# Shaping a nanobody against the bacterial toxin RelE

The target, RelE: MQIIARRTLKQFWAKHPQAEAPLRSWYAVVAKSSWKGSADIKARYGTADFVSDNRVIFDIGGNKYRLVVHVSYTYQRVLVKFIGTHADYDDIDPRTV

The starting binder, a 119-residue nanobody: QLQLVESGGGLVQAGGSLRLSCTASGRTYNMGWFRQGPGKEREFVALILADTGLAYYADSVKGRFTISRDNAKNTLYLQMNSLKSEDTAVYYCAARDARESYSRREFYWGKGTRVTVSS

Here is the predicted structure of the unmutated complex.
Amino acid sequence: MQIIARRTLKQFWAKHPQAEAPLRSWYAVVAKSSWKGSADIKARYGTADFVSDNRVIFDIGGNKYRLVVHVSYTYQRVLVKFIGTHADYDDIDPRTV
Amino acid sequence: QLQLVESGGGLVQAGGSLRLSCTASGRTYNMGWFRQGPGKEREFVALILADTGLAYYADSVKGRFTISRDNAKNTLYLQMNSLKSEDTAVYYCAARDARESYSRREFYWGKGTRVTVSS
């Protein structure tokens, strides 16, 4: 999968150093992945949530961080829509970020 | 306890502009604007995240409204352009107190400022 944008993740873990290792791990797994549908994602990320508009919510660093992405299965792309603490995630709507 | 005071509301013609201000009595975390039209429930307008500075908008105001904040003045702004009659509402400032723990974190609310858009 092509991930857009790695810079967004780097800017976040510069402020949240404990997020770097789990985000780097997530990035490496997804970059080597070729997802055909939500089942492929769920098989690797059992706690992932699926919402409208091909959006997926990942738990990062256990319960500390939320990552919201848009997945294009046709173009094999993952677009980062939101990365934040669990607290900030409670203030946004993942369907509209 | 965090106190929020809105200002800048008033009567404006459709297509006009207004700038709302909200001054906080203390340090804030995430801040936003909500509104309540006549006979309607309070609805989300805009939010700005303290951590990233990113702004999020309701679809009905995207491209017309801009949220911003001045941390030095503890002040939140809402620039409202191209106003429509459906924007008529009481506008409420909302903020999280920066000193509260996550488990006790809730929005504090101002008393509101009235915006009336006439055609």
């Amino acid at each position: 999968m092509q991930i857009i944008a790695r810079r967004t993740l780097k800017q976040f873990w510069a402020k949240h150093p404990q997020a770097e290792a789990p985000l780097r791990s997530w990035y490496a797994v997804v970059a080597k992945s070729s997802w055909k549908g939500s089942a492929d994602i769920k098989a690797r990320y059992g706690t992932a949530d699926f919402v409208s508009d091909n959006r997926v919510i990942f738990d990062i660093g256990g319960n500390k961080y939320r990552l919201v992405v848009h997945v294009s299965y046709t173009y094999q792309r993952v677009l980062v829509k939101f990365i934040g603490t669990h607290a900030d995630y409670d203030d946004i709507d993942p369907r509209t970020v | 306890q965090l106190q929020l005071v809105e200002s800048g509301g008033g009567l404006v013609q459709a297509g006009g502009s207004l700038r709302l201000s909200c001054t906080a009595s203390g340090r804030t975390y995430n801040m936003g604007w909500f509104r309540q039209g006549p006979g309607k429930e309070r609805e989300f307008v805009a939010l700005i995240l303290a951590d990233t500075g990113l702004a999020y908008y309701a679809d009905s105001v995207k491209g017309r409204f801009t949220i911003s904040r001045d941390n030095a003045k503890n002040t939140l702004y809402l620039q409202m352009n191209s106003l429509k009659s459906e924007d008529t509402a009481v506008y409420y400032c909302a903020a999280r107190d920066a000193r509260e723990s996550y488990s006790r974190r809730e929005f504090y609310w101002g008393k509101g400022t009235r915006v009336t858009v006439s055609s």

The site on RelE combines helix residues, including Q11, K15, H86, A87 and the acidic D88, D90 and D91, with strand residues R55, K81, F82 and I83 and loop residues such as I92 and V97. Numbering runs sequentially along each chain and follows no antibody scheme.

All structures here are computed, and each mutation's effect is inferred from those predictions rather than measured. Each mutant is made from, and compared with, the best design so far, called the working design.

## Mutant 1: A98P

A98 lies in CDR3, the nanobody's third binding loop. Its contacts are unknown because the starting design cannot be placed reliably on RelE. Does A98P weaken or strengthen binding?

Neither; predicted binding holds about steady. Proline can stiffen a loop, but the placement remains uncertain, and the starting sequence stays as the working design.

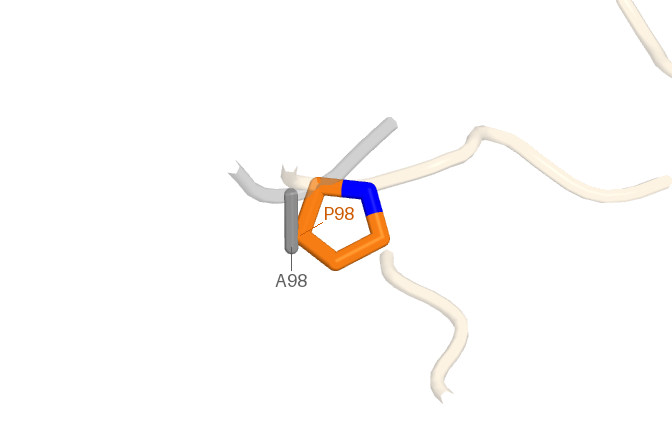
A98P, with the old side chain gray and the new one orange; target residues, blue in other close-ups, are too distant to be drawn. In every panel, a dashed line is a polar contact in that particular model; a bond that most other predictions lack is treated as absent in the text.

## Mutant 2: A98P and E106K

Suppose A98P comes with E106K, which reverses a charge in the same loop. Would that be an upgrade?

Yes, a predicted upgrade, and both are kept. Neither new residue makes a consistent contact with RelE. Replacing an acid with lysine may suit the acidic site from a distance, though E106K is untested without the proline.

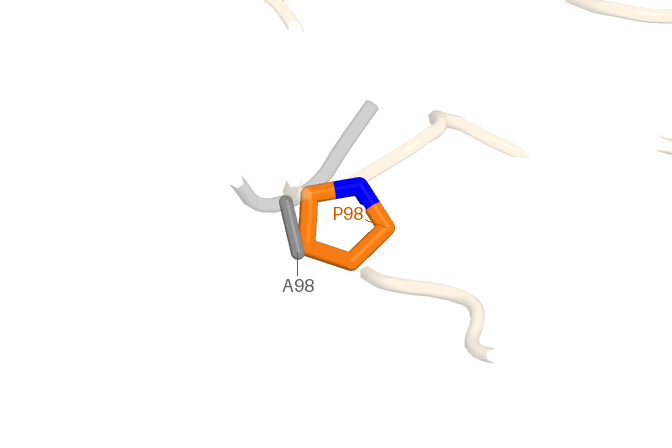
A98P, with no target residue near enough to show.

## Mutant 3: Y29R, L54I and Y102V

The binder's Y29, in CDR1, grazes RelE's D88, while L54, in the CDR2 region, rests on RelE's Q11. Y102, in CDR3, lies against the target's H86 and A87 and hydrogen-bonds to D90. Briefly, what do Y29R, L54I and Y102V do to binding?

They improve it in the prediction, and all three carry forward. I54 still meets the target's Q11, while R29 and V102 have no lasting partner. These contacts do not explain the gain.

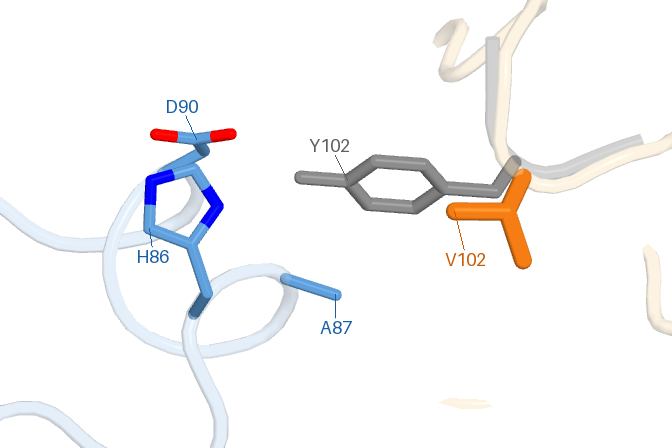
Y102V beside target residues H86, A87 and D90.

## Mutant 4: V102Y

V102Y puts tyrosine back where valine makes no regular contact with RelE. Does it help, hurt or make no difference?

It helps predicted binding and joins the working design. Y102 rests on the target's A87 and again hydrogen-bonds to D90, which valine's short, nonpolar side chain cannot do. The previous gain therefore seems to have come despite Y102V.

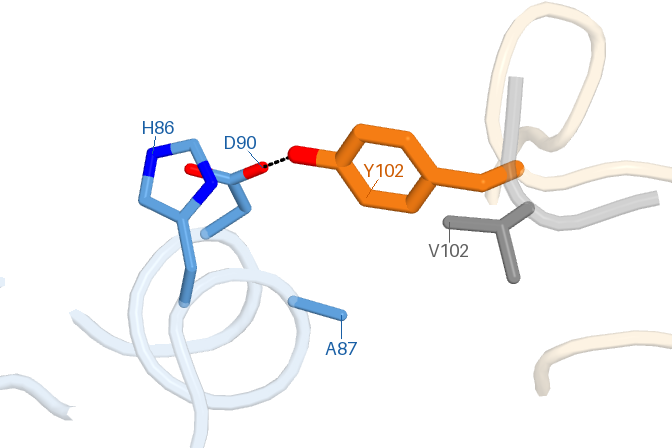
V102Y beside target residues H86, A87 and D90.

## Mutant 5: I54E, Y56F and R105H

The binder's I54 touches RelE's Q11 and F12. Nearby Y56 lies against the target's K81, F82 and V97 and hydrogen-bonds to the backbone of I83. R105, in CDR3, contacts RelE's A87, bonds to its backbone and forms salt bridges with D90 and D91. What verdict describes the predicted effect of I54E, Y56F and R105H?

Decline. It is a large one, the complex loses any reliable arrangement, and the mutations are dropped. A charge beside the target's F12, a missing hydroxyl and the loss of arginine could each contribute.

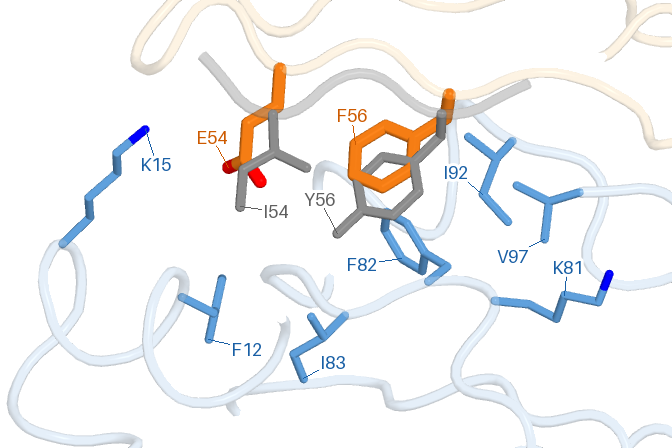
Y56F and I54E among target residues F12, K15, K81, F82, I83, I92 and V97.

## Mutant 6: I54L, P98A and K106E

I54 sits against RelE's Q11 and F12, whereas the binder's P98 and K106 have no stable contacts there. True or false: the reversions I54L, P98A and K106E strengthen binding?

False; modelled binding gets weaker, and the working design stands. L54 touches the target's Q11 but not F12. Y102 loses its bond to RelE's D90, and R105 its bond to A87 and bridge to D91. Poorer packing, a shifted CDR3 or the restored negative charge may be responsible.

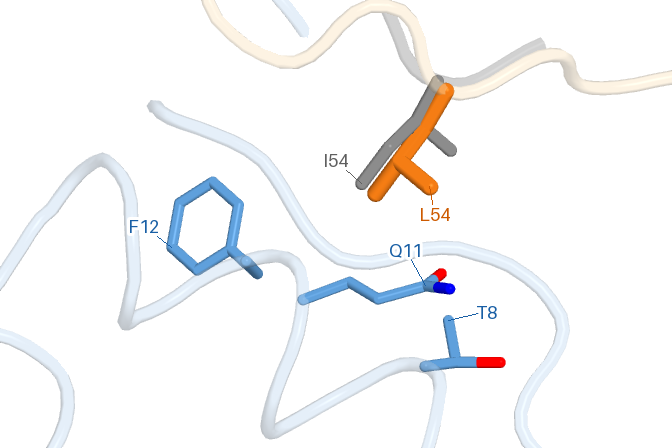
I54L near target residues T8, Q11 and F12.

## Mutant 7: P98D

The binder's P98 has no persistent partner on RelE. Does P98D weaken or strengthen binding?

It weakens predicted binding, so proline stays. D98 finds no partner either, and Y102's hydrogen bond to the target's D90 disappears. The loop may lose a useful shape, or the added acid may be unwelcome near an acidic surface.

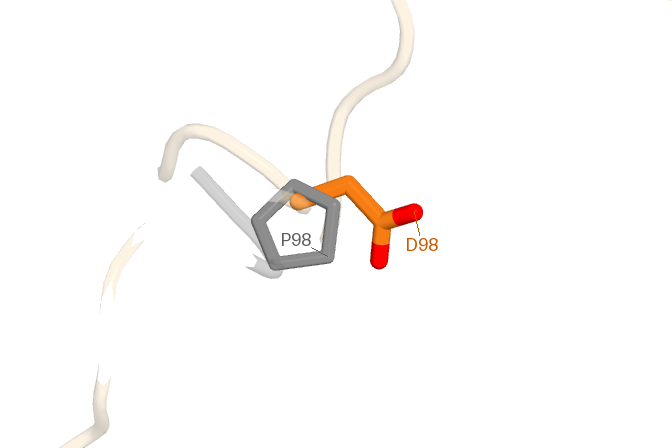
P98D, with no target residue within drawing range.

## Mutant 8: T52F

T52, in CDR2, nestles against RelE's F12 and K15. Suppose T52F puts an aromatic ring there. Would that be an upgrade?

No, a steep predicted downgrade, and threonine is retained. The nanobody no longer has a dependable position on RelE. Phenylalanine is probably too bulky for the space that threonine occupies.

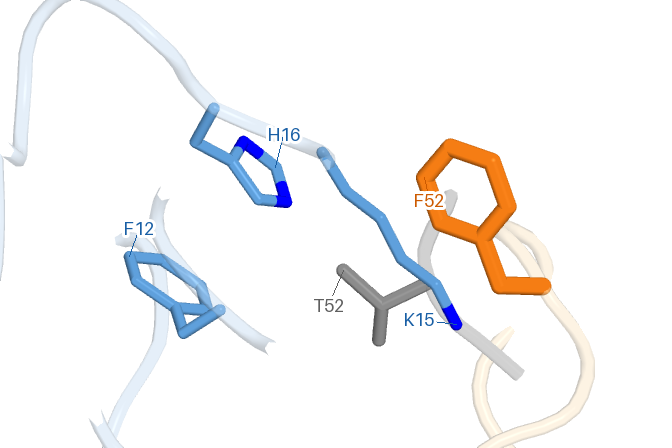
T52F beside target residues F12, K15 and H16.

## Mutant 9: L49N

L49, also in CDR2, leans on RelE's D88. How would you rate L49N: helpful, harmful or neutral?

Very harmful to computed binding, so leucine remains. N49 does hydrogen-bond to the target's D88, but polar groups must give up water to pair, and the new bond apparently fails to repay the loss of leucine's packing.

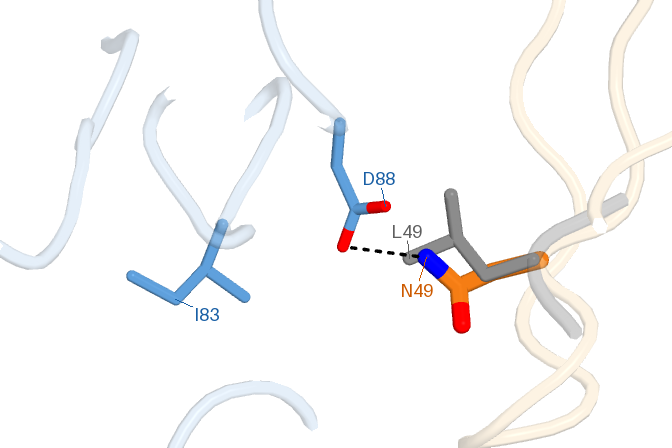
L49N near target residues I83 and D88.

## Mutant 10: A50S, Y102F and K106N

The binder's A50 and K106 make no sustained contact, while Y102 touches RelE's A87 and bonds to D90. What is the expected consequence of A50S, Y102F and K106N?

Decline. The fall is severe, no trustworthy complex emerges, and none is kept. Phenylalanine lacks the hydroxyl that reaches the target's D90, and K106N removes a positive charge, but neither effect can be separated from the other or from A50S.

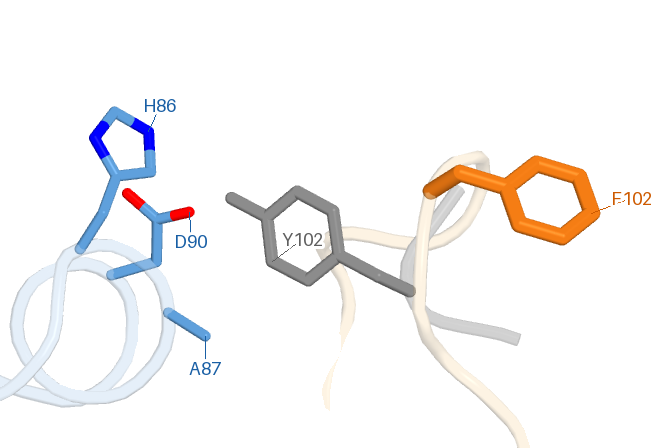
Y102F beside target residues H86, A87 and D90.

## Mutant 11: Y56F and R96L

Y56 contacts RelE's K81, F82 and V97 and bonds to the I83 backbone. R96, in CDR3, forms a salt bridge with the target's D91. True or false: Y56F with R96L strengthens binding?

False; predicted binding gets far weaker, the placement becomes uncertain, and both are discarded. Each mutation removes a polar group that engages RelE, so either or both could be the cause.

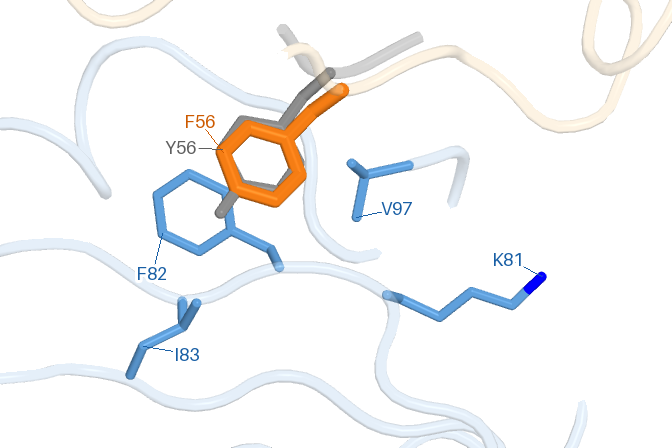
Y56F among target residues K81, F82, I83 and V97.

## Mutant 12: Y56W

Y56W enlarges the ring that lies on RelE's K81, F82 and V97 and replaces the residue bonded to its I83 backbone. Does this weaken or strengthen binding?

It weakens modelled binding, and tyrosine stays. W56 touches the target's T8, K81, F82 and I83 but gives up V97 and the hydrogen bond, while the binder's T52 slips off RelE's F12. Extra aromatic surface seems a poor substitute for tyrosine's fit and hydroxyl.

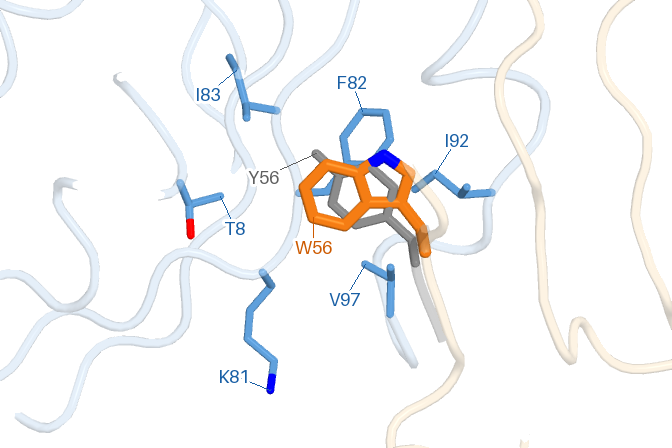
Y56W among target residues T8, K81, F82, I83, I92 and V97.

## Mutant 13: R29Y

The binder's R29 has no consistent contact with RelE. Suppose R29Y restores the original tyrosine. Would that be an upgrade?

No, a large predicted downgrade, and it is not adopted. Y29 only brushes the target's D88, while the binder's F44 loses contact with RelE's V97 and Y102 loses its bond to D90. Either arginine's charge is useful or the ring disturbs how the nanobody sits.

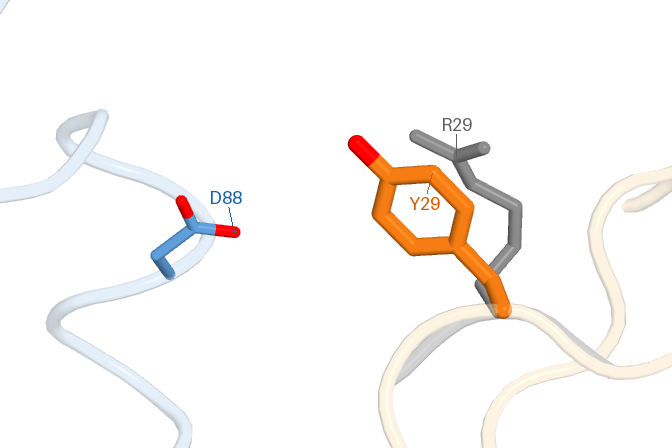
R29Y near target residue D88.

## Mutant 14: R29G

R29G removes that same unpartnered side chain altogether. Briefly, what happens to binding?

It is predicted to improve, and G29 enters the working design. Glycine makes no regular contact and T52 loses touch with RelE's F12, so contacts do not explain the result. Since glycine beats arginine, which beats tyrosine, small size or backbone freedom probably matters more here than charge.

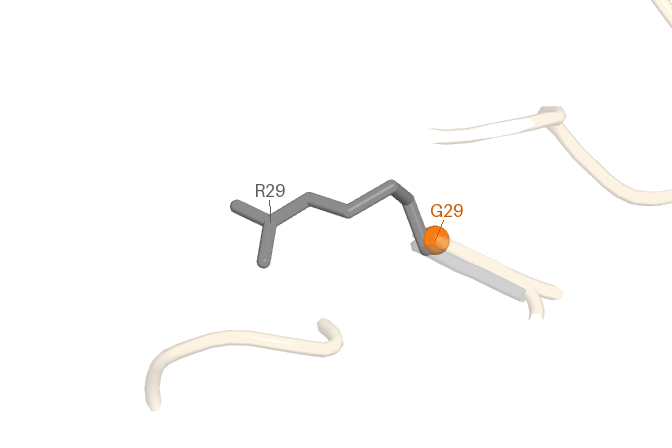
R29G, with no target residue close enough to appear.

## Mutant 15: R105Q

R105 rests on RelE's A87, bonds to its backbone and bridges to D90 and D91. Does R105Q help, hurt or leave things level?

It hurts predicted binding badly, and arginine is kept. Q105 has no lasting hold on the target. Glutamine is polar but shorter and uncharged, which suggests that this position needs reach and positive charge.

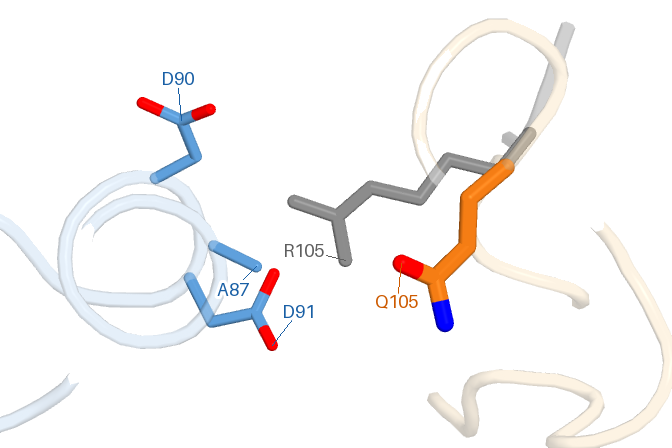
R105Q beside target residues A87, D90 and D91.

## Mutant 16: L49Y

L49Y places a large ring with a hydroxyl where leucine presses on RelE's D88. Which word sums up the computed effect on binding?

Decline. The drop is large, and leucine stays. Y49 touches the target's F12 and D88 and hydrogen-bonds to D88 and the T85 backbone. The binder's D51, T52 and R105 also gain contacts with RelE's H16, F12 and D88, respectively. However, R96 stops packing against the target's D91, and D90 loses both its hydrogen bond from Y102 and its salt bridge from R105. The ring likely gains its contacts at the expense of more valuable ones in CDR3.

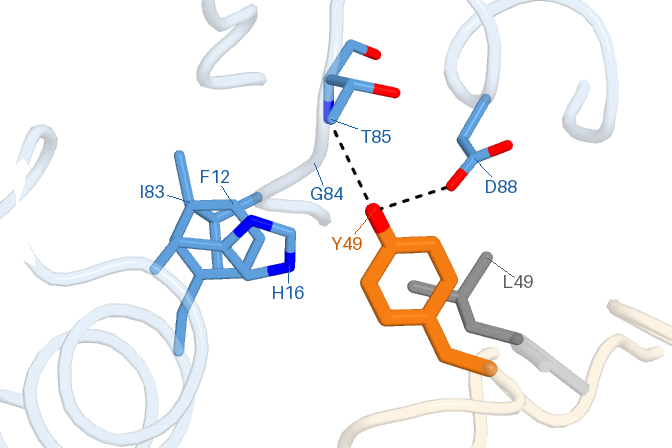
L49Y among target residues F12, H16, I83, G84, T85 and D88.

## What RelE wants from a binder

The best design overall is mutant 14, which carries Y29G, L54I, A98P and E106K: QLQLVESGGGLVQAGGSLRLSCTASGRTGNMGWFRQGPGKEREFVALILADTGIAYYADSVKGRFTISRDNAKNTLYLQMNSLKSEDTAVYYCAARDPRESYSRRKFYWGKGTRVTVSS

It is predicted to bind far better than the start, although confidence in its interface is only moderate.

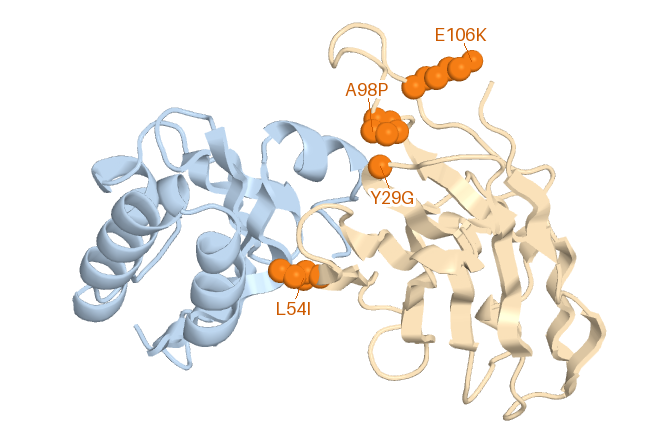
The whole final complex, with RelE pale blue, the nanobody pale orange and the side chains that differ from the start as orange spheres.

The predictions favor positive charges and hydrogen-bond donors facing RelE's acidic helix. The binder's R105 bridges to the target's D90 and D91, and Y102 bonds to D90; single mutations support both choices. The binder's R96 pairs with D91 and N30 bonds to D88 and D91, though neither is tested alone.

Around them, the predictions favor closely fitting side chains in the binder: tyrosine at 56 for RelE's strand and its I83 backbone, leucine at 49, threonine at 52 and, less certainly, isoleucine at 54. Untested contacts add to the interface, with the binder's F44 and L47 against RelE's I92, and its D59 bridging to RelE's R55 and K81. Away from direct contact, glycine is preferred at 29, as is the pairing of P98 with K106.

The predictions argue against aromatic bulk at binder positions 29, 49 and 52, asparagine at 49, tryptophan at 56, aspartate at 98, and new contacts that come at the cost of the hold on RelE's D90 and D91.